Changing a nanobody against isopentenyl phosphate kinase

The target is isopentenyl phosphate kinase from Methanocorpusculaceae: MSELVIIKLGGSIVTKKSEDGVVDSAKITLLAEQIAPFAGKFPLIIVHGAGSCGHPEAKAYDIPGGVTKENAAGIYVTHTAVSTLNRSVVASLRKAGMEAVSLHPFGCCLAENGRLVSAGVSQIKEMLALGIIPVLHGDVVMDTKRGACIISGDQIVPYLAVKLGAERVGIATDVGGVLENGEIVSEINRKNVGEIDLGGSSSTDITGGMRGKINELLLLADEGVDSHIFAANRVGDFLAGHNYGGTLVKK

The starting nanobody, numbered sequentially along its chain, is: QVQLQESGGGLVQAGGSLRLSCAASGSLNDDTYVGWYRQAPGKLRELVAAISGEGRTKYADSVKGRFTISRDNAKNTVYLQMNSLKAEDTAVYYCNATVYEDGDWYQYWGQGTQVTVSS

Here is the predicted structure of the unmutated complex.
Amino acid sequence: MSELVIIKLGGSIVTKKSEDGVVDSAKITLLAEQIAPFAGKFPLIIVHGAGSCGHPEAKAYDIPGGVTKENAAGIYVTHTAVSTLNRSVVASLRKAGMEAVSLHPFGCCLAENGRLVSAGVSQIKEMLALGIIPVLHGDVVMDTKRGACIISGDQIVPYLAVKLGAERVGIATDVGGVLENGEIVSEINRKNVGEIDLGGSSSTDITGGMRGKINELLLLADEGVDSHIFAANRVGDFLAGHNYGGTLVKK
Amino acid sequence: QVQLQESGGGLVQAGGSLRLSCAASGSLNDDTYVGWYRQAPGKLRELVAAISGEGRTKYADSVKGRFTISRDNAKNTVYLQMNSLKAEDTAVYYCNATVYEDGDWYQYWGQGTQVTVSS
């Protein structure tokens, strides 16, 4: 059994909501300080969301609608925006004393119709063996059917968790967990997920955020890996194996 | 949970027309891209047409000039008008919605609708 831990840092944590493309350096620093005591205690992978970085670029070139020669210039522009965010995240982790190194999905992943079909798993194993913390992120990725697509950190985490045999998966968010009527749902599984009212959402809205995150984590739970959703300031409690006050997603 | 429901498929003679609909369970906003994909037996799935939240459209070369994608936000529905149909258009047609939410892009797929073009 691997002792591997994978942490997702939500995109809304690493960027400021009020300013498109602006890194939230203060919040990243606080997260890095909580994670650093655990560096070297077990193998660790960090994946962060793209937040507001890359969103305007992807939209300007219609990347989400599929990529041909006509909009291929958007690949560079979008990747550059999210890579710049990733550099800032890695710098904060390294300043806290971690051997964190960027691993850009654009360079190591391939997708088909928006779903990962390969990633740099062998490369990640070698990094982990040297005590390196790979830091991946939401990115544009080449796609065998769409030309290119955007792959979220919420898809990358479960993919790597299965391929590498993660012990635990932690999802740091800007809320305390999955909320139902203002209260944290302590556990989500296949039996109860259909009964959970995420609130506020009407039947006429497409909501991809928390619902999409839960769906990916349930697929991961089907593979036997539990996931934990918690407020960003509880990442230290999660890593310590203590009560983190959040939501458990399991089979 | 977001759901997409395709309808409008069926059997049609070559040269005929069909209109496919993709109804969403929630509002389609300016950040939502909707695309039609198709898969013929023994072939790979391919993009047919896509429309951005602001109405910008894209078409595969094989359907350009014959197919028109449009959206009706009041009905939360995207349409694919297929004219001058050919036997090669026979496939299962899938709707895809790509939605930006909470700092990430998410994809949702419909179950597909069969289009059969007889020669």
């Amino acid at each position: 059994m691997s002792e591997l831990v994978i942490i997702k840092l939500g995109g809304s944590i690493v960027t400021k909501k009020s300013e498109d493309g602006v890194v939230d350096s203060a919040k990243i620093t606080l997260l890095a300080e909580q994670i650093a005591p655990f560096a070297g205690k077990f193998p660790l992978i960090i994946v962060h969301g793209a937040g507001s970085c890359g969103h305007p670029e992807a939209k300007a070139y219609d990347i989400p609608g599929g990529v041909t020669k006509e909009n291929a210039a958007g690949i560079y522009v979008t990747h550059t925006a999210v890579s710049t965010l990733n550099r800032s995240v890695v710098a904060s982790l390294r300043k806290a004393g971690m051997e964190a190194v960027s691993l850009h999905p654009f360079g190591c992943c391939l997708a088909e119709n928006g779903r990962l079909v390969s990633a740099g798993v062998s490369q990640i194993k070698e990094m982990l063996a040297l005590g390196i913390i790979p830091v991946l992120h939401g990115d544009v990725v080449m796609d065998t059917k769409r030309g290119a697509c955007i792959i979220s950190g919420d898809q990358i985490v479960p993919y790597l968790a299965v391929k590498l045999g993660a012990e635990r998966v932690g999802i740091a968010t800007d809320v305390g967990g999955v909320l139902e009527n203002g209260e944290i749902v302590s556990e989500i599984n296949r039996k109860n997920v259909g009964e959970i009212d995420l609130g506020g959402s009407s039947s006429t809205d497409i909501t991809g955020g928390m619902r999409g995150k839960i769906n990916e984590l349930l697929l991961l739970a089907d593979e036997g890996v539990d996931s934990h959703i918690f407020a960003a300031n509880r990442v230290g409690d999660f890593l310590a194996g203590h009560n983190y006050g959040g939501t458990l997603v399991k089979k | 949970q977001v759901q997409l429901q395709e309808s409008g498929g069926g059997l049609v003679q070559a040269g005929g027309s069909l209109r496919l609909s993709c109804a969403a369970s929630g509002s389609l906003n300016d950040d939502t891209y909707v695309g039609w994909y198709r898969q013929a037996p023994g072939k790979l799935r391919e993009l047919v047409a896509a429309i951005s939240g602001e109405g910008r459209t894209k078409y595969a070369d094989s359907v350009k000039g014959r197919f028109t994608i449009s959206r009706d936000n009041a009905k939360n529905t995207v349409y694919l008008q297929m004219n001058s149909l050919k036997a090669e258009d026979t496939a299962v047609y899938y709707c895809n919605a790509t939605v930006y939410e909470d700092g990430d892009w998410y994809q949702y797929w419909g179950q597909g609708t069969q289009v059969t073009v007889s020669s």

All structures and changes in binding here are computed predictions, unconfirmed by experiment.

What does V99Y/Y100D/D104S do to the nanobody's CDR3 loop? V99 has no lasting partner, Y100 hydrogen-bonds to the backbone of target G51 and lies against target H55, and D104 forms a salt bridge with target K8. Computed binding goes down sharply, and the variant cannot be placed reliably. Losing both the ring and the salt bridge may be responsible. The starting design remains the incumbent, the best so far.

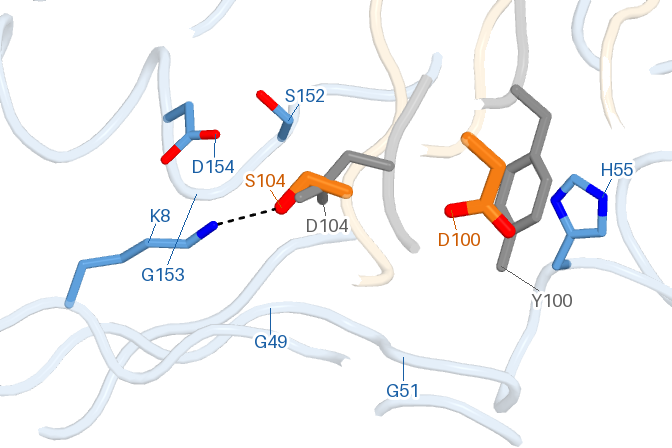
D104S and Y100D near target K8, G51 and H55, with old side chains gray, new ones orange and target residues blue. Here and below, any dashes link polar atoms that lie close in one sampled model; the text goes by what most predictions agree on, which may be fewer bonds.

How does K58N/T98V/D104E fare? K58 in CDR2 bonds to the backbone of target G66, T98 in CDR3 grazes target P64, and D104 pairs with target K8. The variant outperforms the start in silico, and all three substitutions carry forward. N58 gives up its bond, V98 settles against target P64, and E104 keeps the salt bridge while adding a hydrogen bond to the target's G153 backbone. Glutamate's reach and valine's nonpolar surface may both contribute.

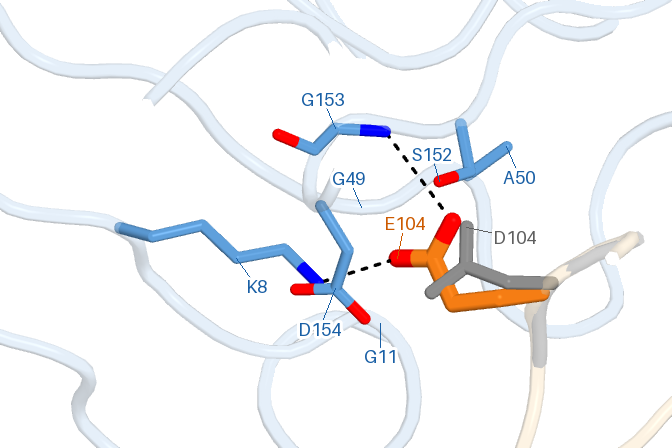
D104E among target K8, S152, G153 and D154.

What follows from S52G/E54R/E101F? In CDR2, S52 skims target D62 and E54 pairs with target K59, while E101 in CDR3 rests on target G208. Predicted affinity increases, making this the incumbent. G52 has no stable partner, but R54 forms a salt bridge with target D62 and bonds to the backbone of target K59 and A60. F101 covers target D205 and G209. Arginine's hydrogen-bond donors or the ring's broad surface could explain the gain.

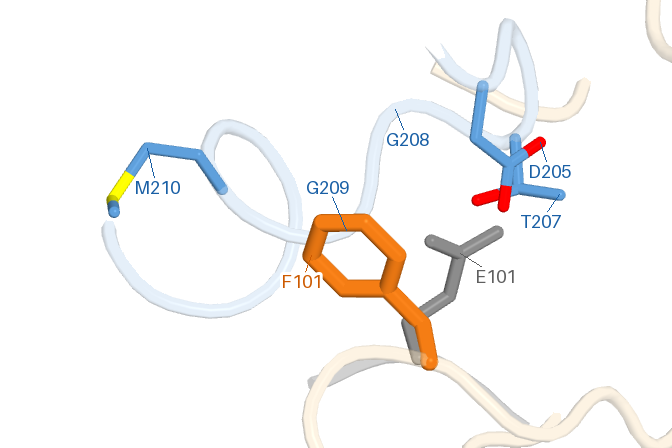
E101F beside target D205, G208 and G209.

What happens with V98M/Y100L/W105Q in CDR3? V98 touches target P64, Y100 engages target G51 and H55, and W105 nestles among target H55, P64 and I150. The set is predicted to be harmful and is dropped. M98 reaches target R146, L100 gains neighbors but loses the bond to target G51, and Q105 bonds to the target's I150 backbone while leaving H55. Aromatic rings may suit the surface around this histidine better.

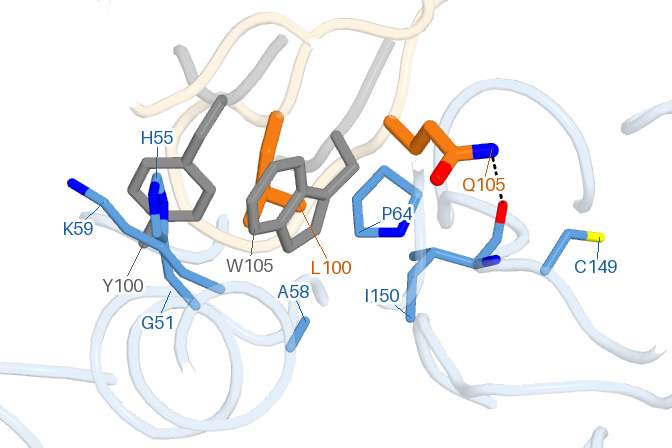
W105Q and Y100L near target H55, P64 and I150.

Where does A50Y/R56L/E104N lead? In CDR2, A50 brushes target G65 and R56 pairs with target D62, while E104 holds target K8 and G153. Predicted affinity decreases greatly, so the incumbent stays. Y50 gains a hydrogen bond to target R146, but L56 merely rests against target D62, and N104 loses target K8. Binder R54 also loses its salt bridge. The missing charge pairs probably outweigh the new bond.

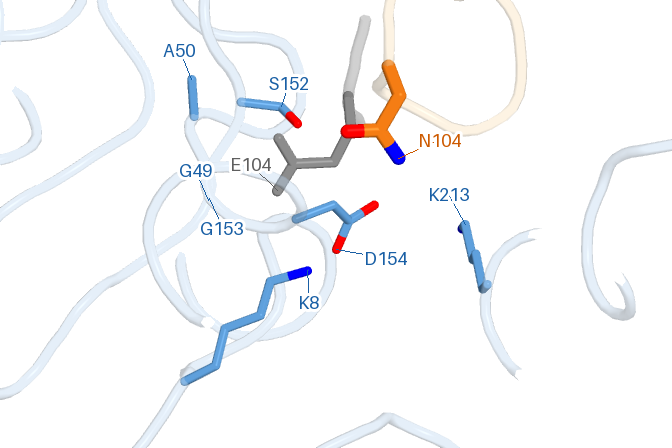
E104N with target K8, S152, G153 and D154.

What is the effect of D31Q/E104M/Y108S? D31 in CDR1 bonds to target H55 and pairs with target K59, E104 pairs with target K8, and Y108 in CDR3 lightly meets target T207 to G209. This variant underperforms badly in silico and is set aside. No trustworthy bound arrangement emerges, though neutralizing acids that face target lysines is a plausible cause.

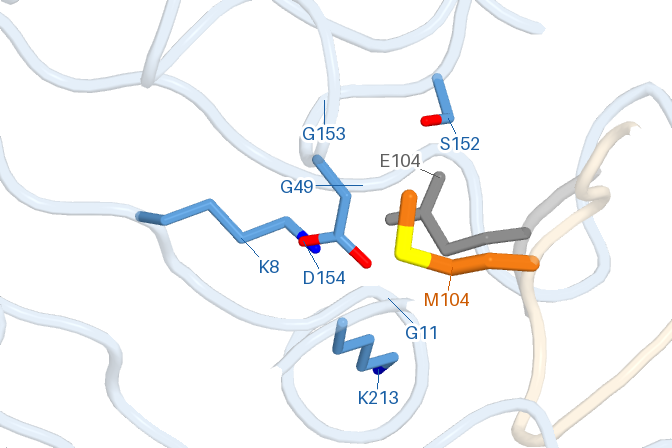
E104M laid onto the incumbent's pose, near target K8, S152 and G153.

How does D30S/Y33W/F101L compare? In CDR1, D30 grazes target K59, and Y33 bonds to target D62 while lying over target P64 and G65. F101 contacts target D205 and G209. Computed binding goes down, and nothing is kept. S30 bonds to target K59 and W33 retains the bond to target D62, but L101 hardly reaches its loop. Binder D102 and E104 also lose contacts, suggesting that a looser CDR3 offsets any gain in CDR1.

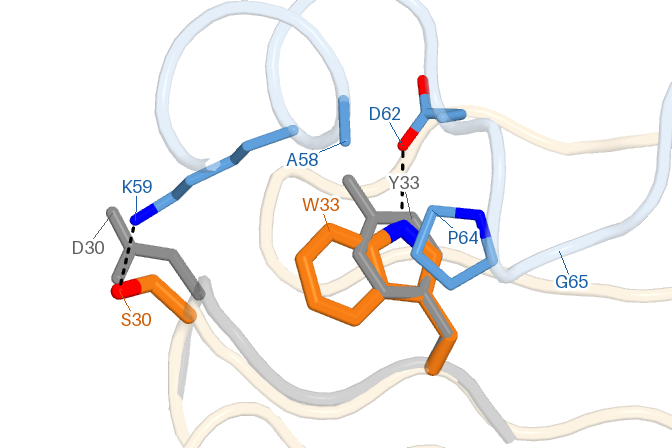
Y33W and D30S beside target K59, D62, P64 and G65.

What comes of R54V/D102H/Y108L? R54 engages target K59, A60 and D62, D102 in CDR3 forms a salt bridge with target K213, and Y108 sits at the fringe of target T207 to G209. These substitutions are expected to reduce affinity substantially and are discarded. Neither V54 nor H102 finds a lasting partner, and L108 stays peripheral. The lost polar interactions are the likeliest explanation.

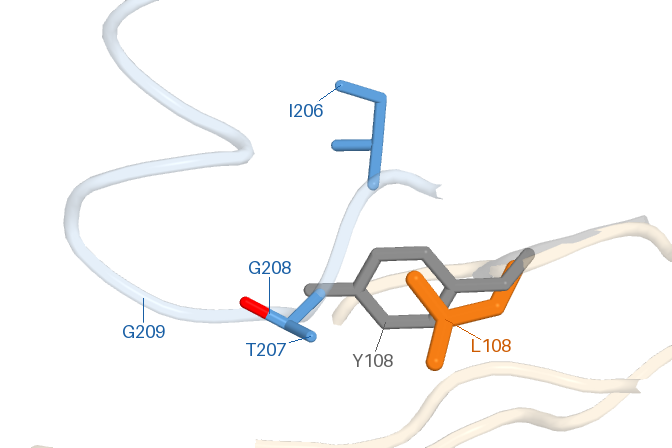
Y108L near target I206, T207, G208 and G209.

Does G26S/D30G in CDR1 make a difference? G26 only brushes target I206, as D30 does target K59. The pair is predicted to be harmful, leaving the incumbent in place. S26 has no regular contact, G30 remains marginal, and binder F101 slips off target D205. These small contact changes do not clearly explain the result, although moving a glycine could alter the loop's flexibility.

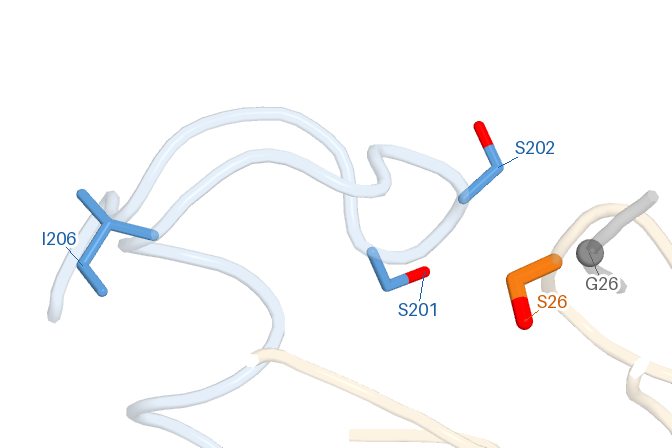
G26S with target S201, S202 and I206.

What about R54F/D102T/G103S? R54 and D102 pair with target D62 and K213 respectively, and G103 in CDR3 bonds backbone to backbone with target G51. Predicted affinity decreases steeply, and the incumbent holds. F54 leans on target K59, T102 scarcely meets target K213, and S103 touches target G51 without the hydrogen bond. Simple contact seems a poor replacement for polar pairing, and glycine may allow a closer backbone approach.

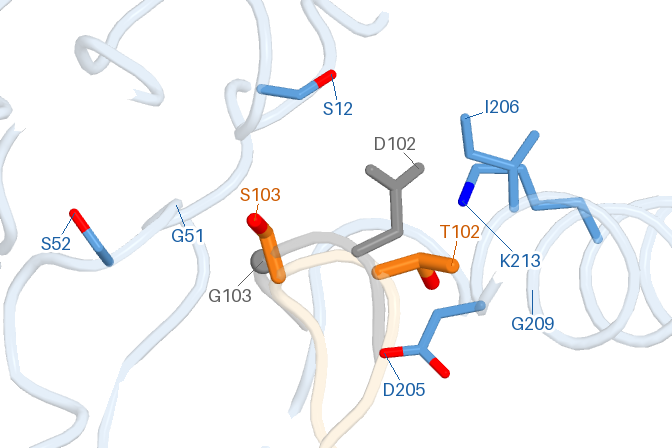
G103S and D102T near target G51, S52 and K213.

How does the design respond to D30E/E104T/W105H? D30 lies at the edge of target K59, E104 engages target K8, S152 and G153, and W105 sits against target H55, P64 and I150. Computed binding goes far down, with no dependable model of the complex, so the variant is dropped. Threonine cannot supply the charge and histidine offers less surface than tryptophan, and either could matter.

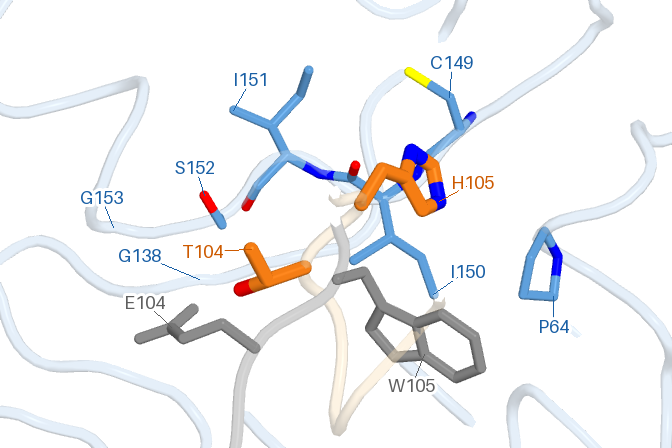
E104T and W105H laid onto the incumbent's pose, near target P64, I150, S152 and G153.

What does a round with D30G/R56T/Y100N bring? D30 skims target K59, R56 pairs with target D62, and Y100 meets target G51 and H55. The variant underperforms the incumbent by a wide margin in silico and is not kept. Its position on the target is too uncertain to read contacts from, but losing the ring and the salt bridge is a reasonable explanation.

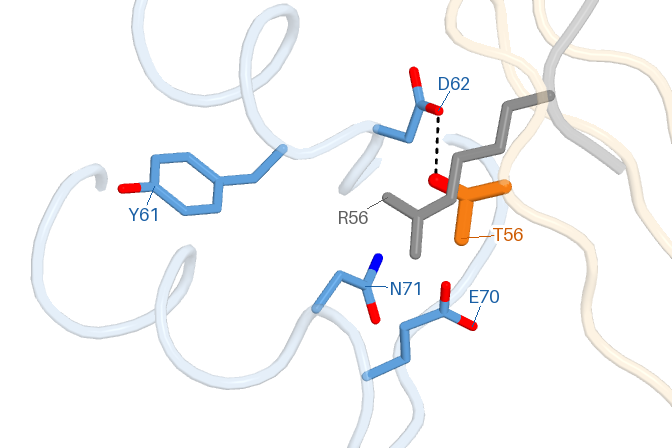
R56T beside target D62, E70 and N71.

How does D102P/G103Y/Y106F play out in CDR3? D102 pairs with target K213, G103 bonds to target G51, and Y106 hydrogen-bonds to target D154 and K213. The combination is predicted to be very harmful and is rejected. P102 touches target I206, Y103 spreads over target S12, G51 and S52, and F106 lies against target G209 and G212. None restores the polar bonds, which this charged region appears to favor over added bulk.

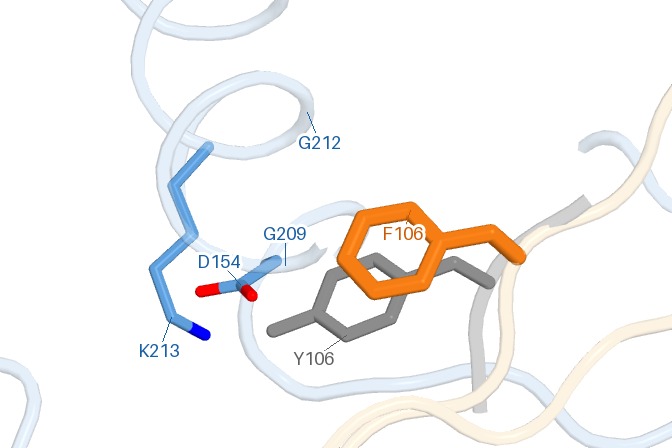
Y106F among target D154, G209, G212 and K213.

What happens when two tyrosines change in Y33F/Y106T? Y33 hydrogen-bonds to target D62, and Y106 to target D154 and K213. Predicted affinity decreases markedly, so both tyrosines stay. F33 keeps its neighbors but lacks the hydroxyl for the bond, while T106 makes no sustained contact. Threonine is probably too short here, though binder R54, F101 and Q107 lose interactions too.

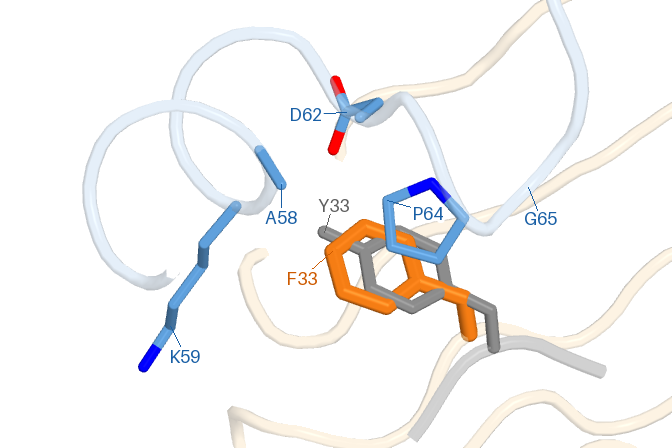
Y33F near target K59, D62, P64 and G65.

Where does Y100S/F101L/G103A take the design? Y100 and G103 both bond to the backbone of target G51, and F101 rests on target D205 and G209. The set is expected to reduce affinity strongly and is not carried forward. S100 bonds to target H55 instead, L101 touches target G208 and G209, and A103 only abuts target G51. Binder D31, D102 and E104 lose bonds as well, suggesting that the loop is seated differently.

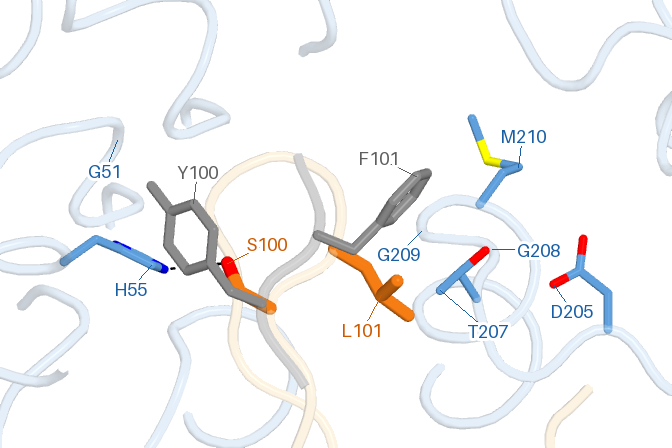
F101L and Y100S with target G51, H55, D205 and G209.

What results from N58D/D102Y/W105F? N58 grazes target G65, D102 pairs with target K213, and W105 contacts target H55, P64 and I150. Computed binding goes down heavily, and the incumbent is unchanged. The complex cannot be modelled with any certainty, so the smaller ring at 105 and the missing acid at 102 are only possible causes.

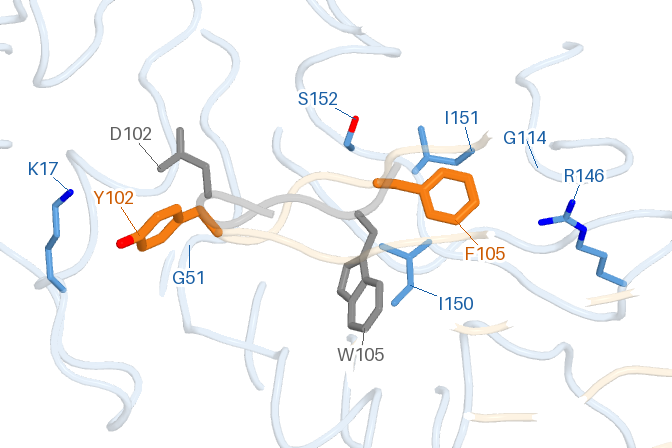
W105F and D102Y laid onto the incumbent's pose, near target G51, R146 and I150.

How does Y33S/F101D fare? Y33 bonds to target D62 and covers target P64 and G65, while F101 lies against target D205 and G209. The pair is predicted to be helpful and joins the incumbent. S33 still touches target P64 and bonds to the target's G65 backbone. D101 hydrogen-bonds to target T207 and the backbone of target G208 and G209, whose amide groups plausibly suit a short carboxylate. Binder R54 loses its salt bridge, while R56 gains one with target E70. Neither substitution can be credited alone.

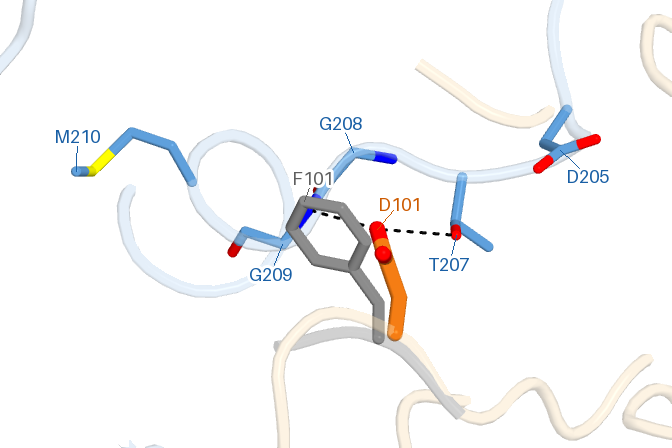
F101D beside target T207, G208 and G209.

Which design is best overall? It carries Y33S/S52G/E54R/K58N/T98V/E101D/D104E, far outperforms the start in silico, and has a confidently modelled interface: QVQLQESGGGLVQAGGSLRLSCAASGSLNDDTSVGWYRQAPGKLRELVAAIGGRGRTNYADSVKGRFTISRDNAKNTVYLQMNSLKAEDTAVYYCNAVVYDDGEWYQYWGQGTQVTVSS

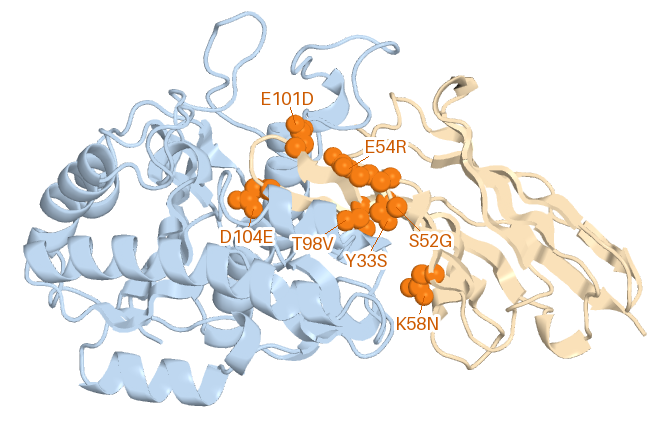
The final complex, with the target pale blue, the binder pale orange and side chains that differ from the start as orange spheres.

What does this target want from a binder? Substitutions always came in groups, so individual roles are inferred. The predictions favor an interface carried by CDR3, with an acid at 104 facing target K8, tyrosine at 100 and tryptophan at 105 around target H55, and tyrosine at 106 reaching target D154. The best design adds aspartate at 101 for the target's T207 to G209 loop and valine at 98 against target P64.

Outside CDR3, the predictions favor D31 opposite target K59 and R56 opposite target D62 and E70, while serine can serve at 33 alongside D101. They disfavor removing the charge at 104 or 56, shrinking the rings at 100 and 105, and trading hydrogen bonds for nonpolar bulk. Every round that replaces R54, D102 or G103 also has much lower predicted affinity, so these are worth keeping, even though D102 and G103 show no steady contact in the final model.